Client: An arginine on a loop of the human brevican core protein's Link domain reaches between the two chains of my antibody Fv. How should I design around it?

The target is: GELFLGDPPEKLTLEEARAYCQERGAEIATTGQLYAAWDGGLDHCSPGWLADGSVRYPIVTPSQRCGGGLPGVKTLFLFPNQTGFPNKHSRFNVYCFR

The starting design is: VH: QVQLVESGGGVVRPGRSLRLSCAASGFTFSSVAMNWVRQAPGKGLEWVAYISNNGKRKYYRDSVKGRFTISRDDSKNTLYLQMNSLRTEDTAVYYCARFVTMFDIFFSEDDNEDVWGLGTTVTVSS VL: DIVMTQSPLSLSVTPGEPASISCRSSQSLDRDEDNNMLDWYLQKPGHSPQLLIYLASNRDSGVPDRFSGSGSGTEYTLKISRVEAEDVGVYYCMQSYHLKTTFGQGTKLEIK

Modelled complex:
């Protein structure tokens, strides 16, 4: 299988993200699939929806501007509609698996 | 108001030590990584050292490695730079800086911008 | 270490005219397609540095829209569409690809 970042011109709600992946012969990725890809070297400074409704991104090599100085699969939101800053009307990219 | 204030600079002879402090206010200090950047008189900016938010990762430019130690005391909201075995080429204004990181788990608007202090001057001369 | 090379090192511009500053890195700064780990700072005379552009093309809060950044890979450009008197100072590119960050040599911008 292949995990890839869907990066459309306009960012997506979770439901749009599921559809985005399906339109491309894929499914929205699970957290386990993202962790496996990160362990295999996937390194993106780009948050994306996952199947559990969380928003995460994989960092192998931390940088001054991304990853908070530590490697890992970073979590912006644990669940959809999580409130706080930034705006709670949340649109992001998506991680897809096929 | 987000602010960084450096102190501890001075005039010292080569081989001596100085300890710089950087007092932080207006943001959650324990949530962010911190840097020291210096600028020799009439010269450009030069990164010196980095410390992660949890203090476990520290990096140094090669010319100061082994002589300088970056540290933090989150209970006092203070960043430190211990400078040992000072050399004339260490003469500079030293800035502490918070570099904004994208997509961090702490999303206060005050945590989403670069902050630099006004600098503290270190002069190493015989 | 990643070497950052700026050109020109000095620039004299008539007010209202555009300015352009180039920065080249010794290796690609691409993190991914949309994240190029190159930042631009301005240090006005007598002041500490201030961030202008992060990740190649994103303006920092409060930075006027006459400043724009572009580039990818090893080649980056800062443009000022209409230089104003307040833009005088030294401009630095900085790679943020590694935690061991490095700056370019600086480009001094002056008003004619």

Consultant: Every structure and outcome here is a prediction, with no binding measurements behind it. Numbering is sequential along each chain. HC and LC mark the antibody's heavy and light chains, and unmarked residues are the target's. Your arginine, Arg65, forms salt bridges with HC Asp114 and LC Asp39, while neighbouring Gln64 rests against HC Tyr50 and HC Phe99.

Client: HC Val100, in CDR-H3, hydrogen-bonds to Arg65 through its backbone. Would HC Val100→Phe hurt how the antibody sticks?

Consultant: No, it should help, actually, and it becomes the running best. The backbone bond stays and the ring lies against Arg65, probably enclosing that long side chain better.

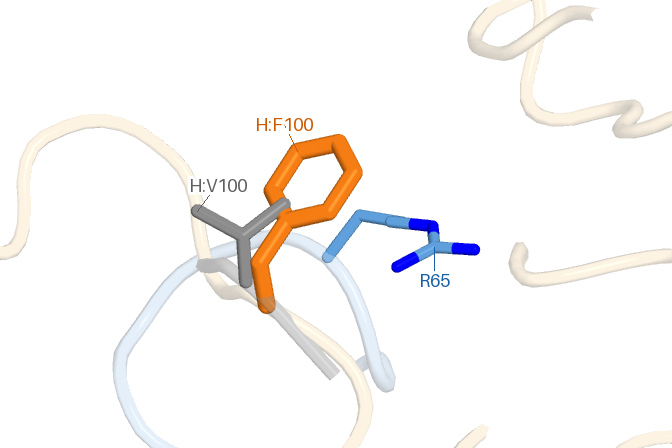
HC Val100→Phe beside Arg65, with the old side chain gray, the new one orange and the target blue. Here and below, any dashes link polar atoms that lie close in one sampled model; the description keeps to bonds found in a majority of the models.

Client: HC Thr101 touches Arg65 and Cys66, HC Phe103 touches Cys45, Pro47, Tyr57 and Leu76, and LC Arg31 in CDR-L1 pairs with Asp43. Do HC Thr101→Gln, HC Phe103→Glu and LC Arg31→Lys improve binding?

Consultant: Yes, in the prediction, and all three carry forward. HC Gln101 hydrogen-bonds to the backbone of Gln64, Cys66 and Gly68, HC Glu103 bonds to Tyr57 and the Gly67 backbone, and LC Lys31 keeps the salt bridge. Polar side chains may suit this glycine-rich loop's accessible backbone, though no single replacement can take the credit.

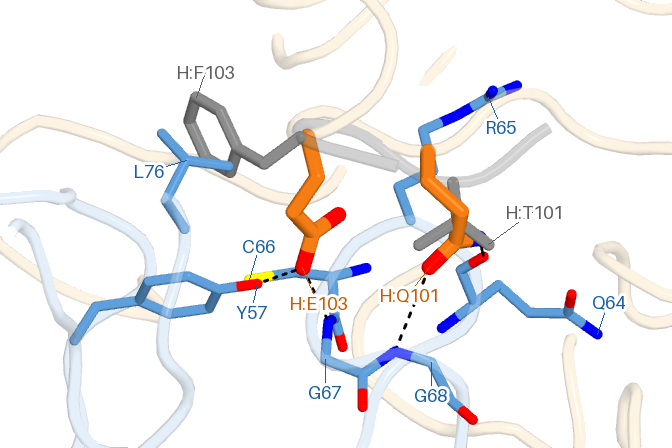
HC Phe103→Glu and HC Thr101→Gln with Tyr57, Gln64 through Gly68, and Leu76.

Client: Does HC Gln101→Ser, at that backbone-bonding position, plus LC His98→Thr, which grazes Thr61 through Gln64, make the binder less effective?

Consultant: No, it is predicted to be equally effective, and the running best stands. Serine still touches Arg65 but loses the three hydrogen bonds, so they appear dispensable.

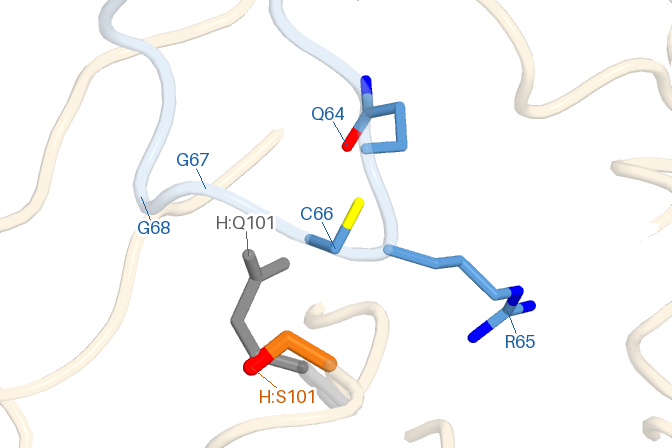
HC Gln101→Ser beside Gln64 through Gly68.

Client: HC Tyr50 in CDR-H2 leans on Gln64, and LC Met37 brushes Ser63, Arg65 and Cys66. Do HC Tyr50→Ala and LC Met37→Glu do anything to binding?

Consultant: Not really; the pair is computed to be neutral and is set aside. Alanine loses contact, but HC Ala33 and HC Ser52 now meet Gly68 through Leu70, perhaps compensating.

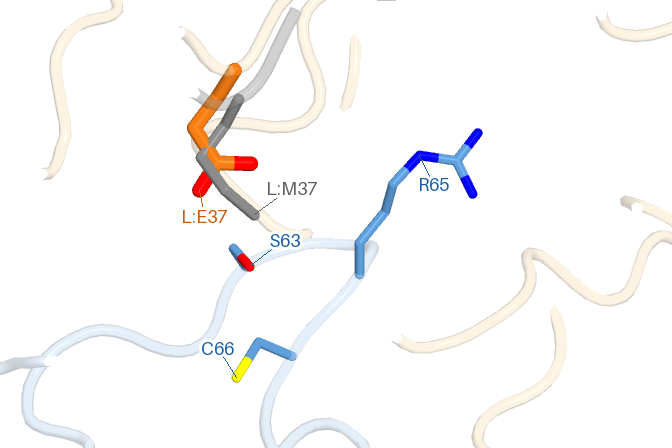
LC Met37→Glu near Ser63, Arg65 and Cys66.

Client: HC Phe100 and HC Asp114 hold Arg65, while HC Glu109 skims Lys88. With HC Phe100→Gln, HC Glu109→Tyr and HC Asp114→Trp, is binding stronger or weaker?

Consultant: Weaker, as modelled. The glutamine hydrogen-bonds to Arg65 and the tyrosine reaches Leu76, but Arg65 loses an aromatic neighbour and a salt bridge. That is the likely cost, although the three effects cannot be separated.

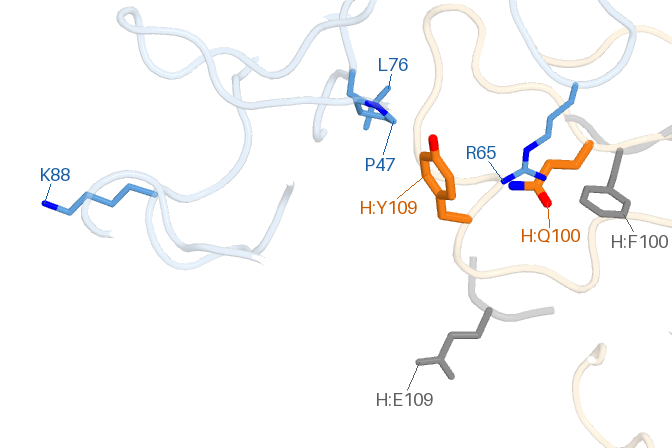
HC Phe100→Gln and HC Glu109→Tyr with Pro47, Arg65, Leu76 and Lys88.

Client: In CDR-L3, LC Leu99 sits against Pro62, Ser63 and Gly69, and LC Thr101 against Gln64. Do LC Leu99→Ile and LC Thr101→Val strengthen the hold?

Consultant: No, predicted binding stays roughly where it is, so neither is kept. Both preserve the old contacts, presumably because their sizes hardly change.

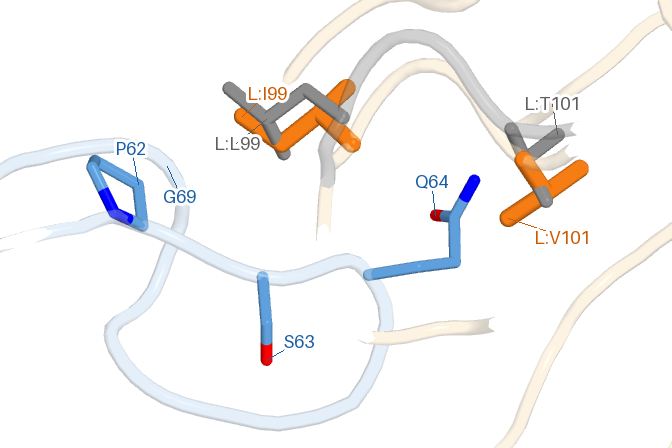
LC Leu99→Ile and LC Thr101→Val with Pro62, Ser63, Gln64 and Gly69.

Client: HC Glu103 bonds to Tyr57 and Gly67 and touches Cys66 and Leu76. Would HC Glu103→Gly hurt?

Consultant: Yes, it's predicted to hurt. Glycine retains only a faint touch on Leu76. The missing side-chain contacts probably matter, and glycine may also loosen CDR-H3.

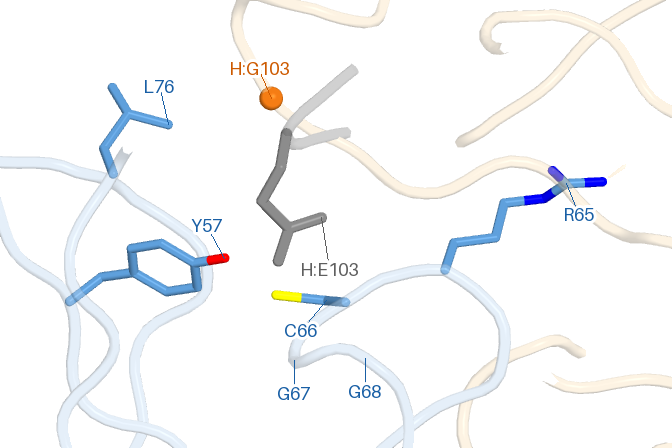
HC Glu103→Gly with Tyr57, Arg65 through Gly68, and Leu76.

Client: LC Lys31 contacts Asp43, Cys45 and Thr61, while LC Tyr97 grazes Pro62 and Ser63. Do LC Lys31→Arg and LC Tyr97→Phe improve binding?

Consultant: No, they make predicted binding slightly worse. Arginine keeps the salt bridge and the Thr61 bond but leaves Cys45, and phenylalanine stays peripheral. Lysine may fit more snugly, though either replacement could be responsible.

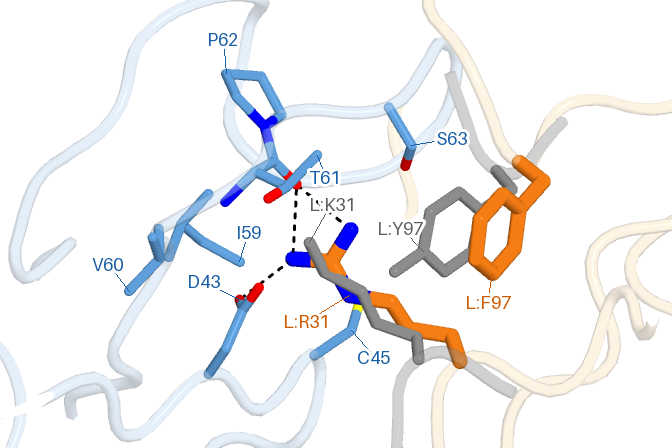
LC Lys31→Arg and LC Tyr97→Phe near Asp43, Cys45 and Thr61 through Ser63.

Client: Does LC Lys31→Tyr alone, at that same spot opposite Asp43, render the binder less effective?

Consultant: Yes, far less effective in the prediction. Tyrosine hydrogen-bonds to Asp43 and the Thr61 backbone but has no positive charge. The salt bridge also disappears in the neutral variant containing HC Tyr50→Ala, so the bulky ring may share the blame.

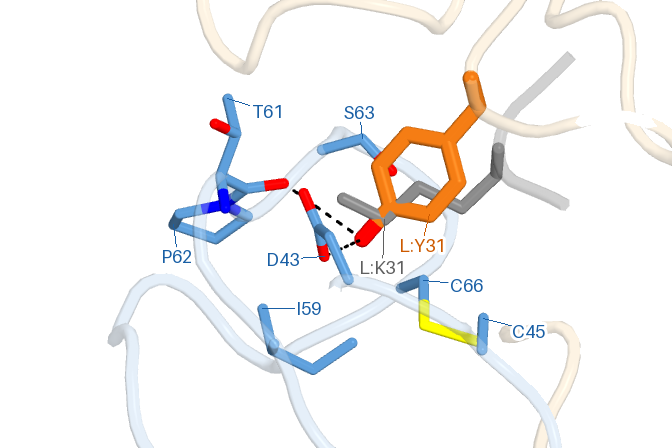
LC Lys31→Tyr near Asp43, Cys45 and Thr61.

Client: HC Phe107 lies on Leu76 and Phe77, HC Glu109 skims Lys88, and LC Leu99 meets Pro62, Ser63 and Gly69. Do HC Phe107→Tyr, HC Glu109→Pro and LC Leu99→Ile affect binding at all?

Consultant: Not really; the variant is modelled as neutral and is not adopted. Tyrosine adds hydrogen bonds to the Phe77 and Leu78 backbone, proline makes no lasting contact, and isoleucine matches leucine. The new bonds may merely replace bonds to water.

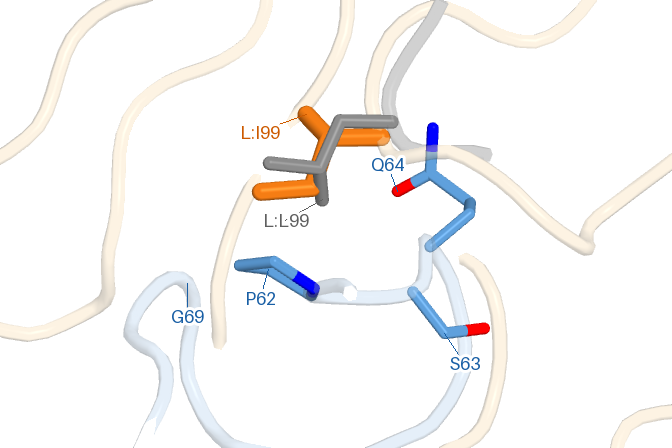
LC Leu99→Ile with Pro62, Ser63, Gln64 and Gly69.

Client: HC Ser52, in CDR-H2, has no stable contact. Combine HC Ser52→Arg with LC Leu99→Ile, beside Pro62: stronger or weaker?

Consultant: Stronger, by prediction, and this becomes the running best. Arginine reaches the Gly68 backbone with a hydrogen bond and lies along Gly69 and Leu70. Isoleucine again keeps leucine's contacts, so the arginine's reach is the likelier explanation, though it is not isolated.

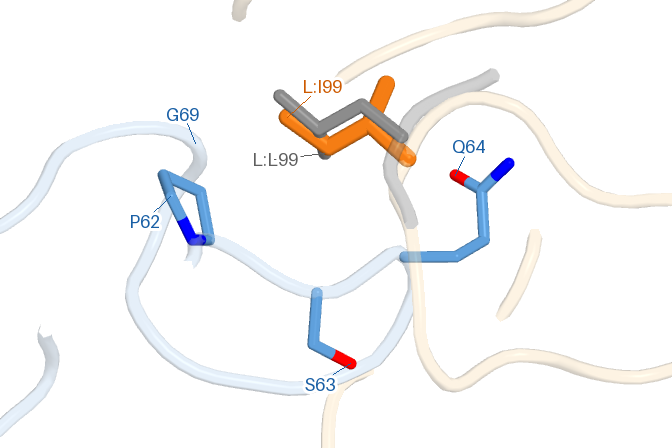
LC Leu99→Ile beside Pro62 through Gln64 and Gly69.

Client: HC Val32 is out of contact, HC Arg57 touches Leu70, and HC Phe106 covers Pro47, Leu76 and Phe92. Do HC Val32→Ser, HC Arg57→Tyr and HC Phe106→Tyr strengthen the hold?

Consultant: No, expected binding is about the same, and the running best stands. Serine stays off the target and both tyrosines inherit the old contacts, suggesting these positions tolerate other large side chains.

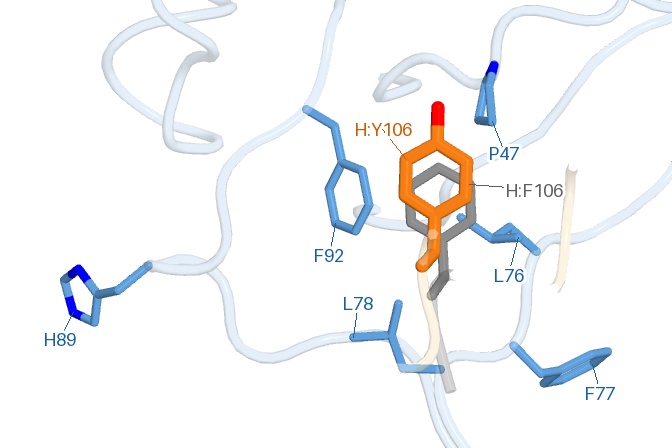
HC Phe106→Tyr near Pro47, Leu76 and Phe92.

Client: Would HC Arg57→Tyr, beside Leu70, hurt when paired with HC Asn112→Val, at a position without regular contact?

Consultant: No, likely no real effect, and neither is kept. Tyrosine takes over the Leu70 contact and valine adds none, so that contact seems not to need a charge.

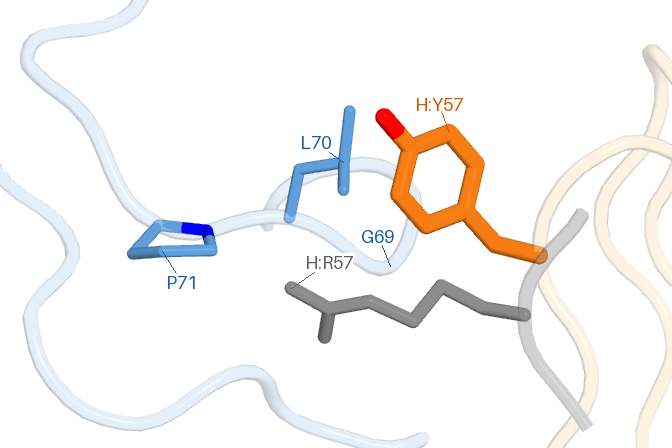
HC Arg57→Tyr with Gly69, Leu70 and Pro71.

Client: HC Phe107 touches Leu76, Phe77 and Thr83, LC Asp60 in CDR-L2 is off the interface, and LC His98 grazes Thr61 through Gln64. Do HC Phe107→Leu, LC Asp60→Ala and LC His98→Thr improve binding?

Consultant: No, the computed effect is roughly neutral, so they are left behind. Threonine gains a backbone bond with Gln64, and leucine still covers Leu76 and Phe77, where a hydrophobic side chain apparently suffices without a ring.

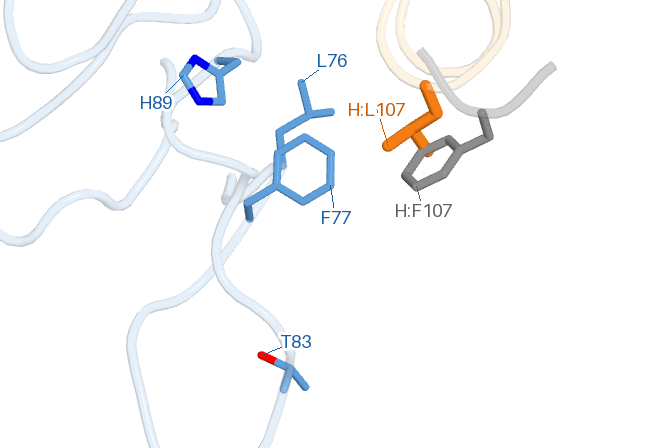
HC Phe107→Leu with Leu76, Phe77, Thr83 and His89.

Client: HC Ser31, in CDR-H1, makes no consistent contact. Does HC Ser31→Asn make the binder less effective?

Consultant: Probably yes, though the prediction is uncertain. Asparagine doesn't engage the target either, and the contacts offer no clear explanation.

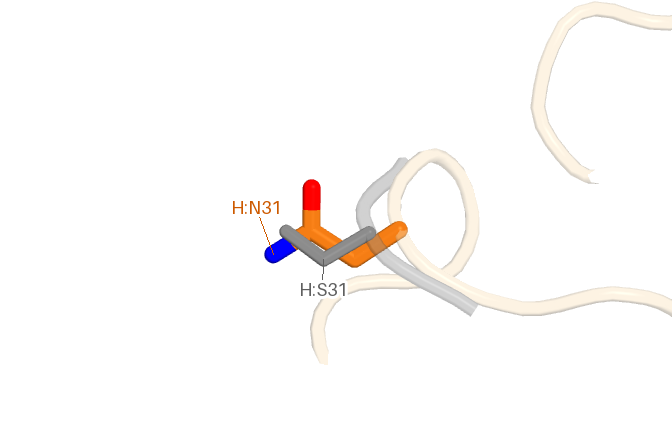
HC Ser31→Asn, with no target residue close enough to draw.

Client: HC Arg52 spans Gly68 through Leu70, and LC Tyr97 brushes Pro62 and Ser63. Do HC Arg52→Ser and LC Tyr97→Phe do anything to binding?

Consultant: Yes, they are predicted to weaken it. Serine scarcely reaches the loop and loses the Gly68 bond. That supports a role for the arginine, but LC Tyr97→Phe also appears in the earlier, slightly worse variant and may contribute.

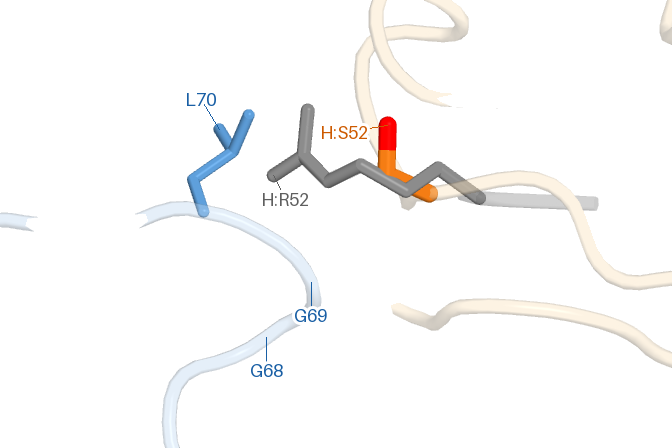
HC Arg52→Ser with Gly68, Gly69 and Leu70.

Client: HC Glu103 still bonds to Tyr57 and Gly67 in this running best. With HC Glu103→Gly here, stronger or weaker?

Consultant: Weaker again, as modelled. Backbone hydrogen bonds to Tyr57 form from HC Gly103 and its neighbours, but they apparently cannot replace the side chain.

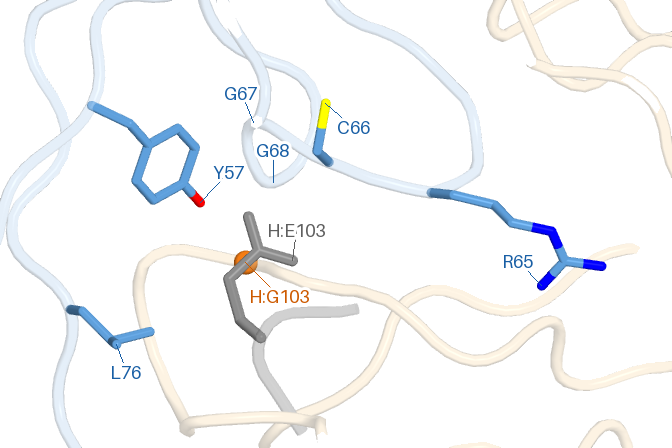
HC Glu103→Gly near Tyr57, Cys66, Gly67 and Leu76.

Client: Which design is best overall?

Consultant: The one carrying HC Ser52→Arg, HC Val100→Phe, HC Thr101→Gln, HC Phe103→Glu, LC Arg31→Lys and LC Leu99→Ile. It is predicted to bind far better than the start, with moderate confidence in the modelled interface.

Its sequence is: VH: QVQLVESGGGVVRPGRSLRLSCAASGFTFSSVAMNWVRQAPGKGLEWVAYIRNNGKRKYYRDSVKGRFTISRDDSKNTLYLQMNSLRTEDTAVYYCARFFQMEDIFFSEDDNEDVWGLGTTVTVSS VL: DIVMTQSPLSLSVTPGEPASISCRSSQSLDKDEDNNMLDWYLQKPGHSPQLLIYLASNRDSGVPDRFSGSGSGTEYTLKISRVEAEDVGVYYCMQSYHIKTTFGQGTKLEIK

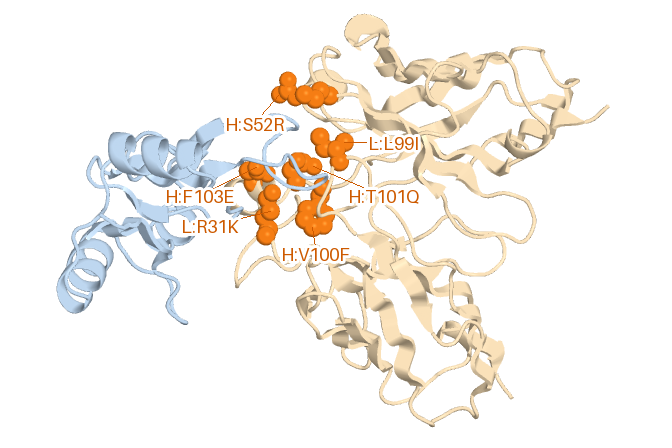
The final complex, with the target pale blue, the binder pale orange and side chains that differ from the start as orange spheres.

Client: So what does this target want from a binder?

Consultant: The predictions favor enclosing Arg65 with the acids HC Asp114 and LC Asp39 and the ring of HC Phe100, while HC Asn35 and HC Phe99 hold Gln64. Around that core, they favor a slender positive side chain, LC Lys31, at Asp43; a hydrogen-bond acceptor, HC Glu103, between Tyr57 and Gly67; and probably a long donor, HC Arg52, along Gly68 through Leu70. HC Phe106 and HC Phe107 cover the hydrophobic patch around Leu76 and tolerate similar replacements, with no evident reward for extra hydrogen bonds. The predictions argue against tyrosine in place of LC Lys31, glycine in place of HC Glu103, and removing Arg65's aromatic and acidic partners together.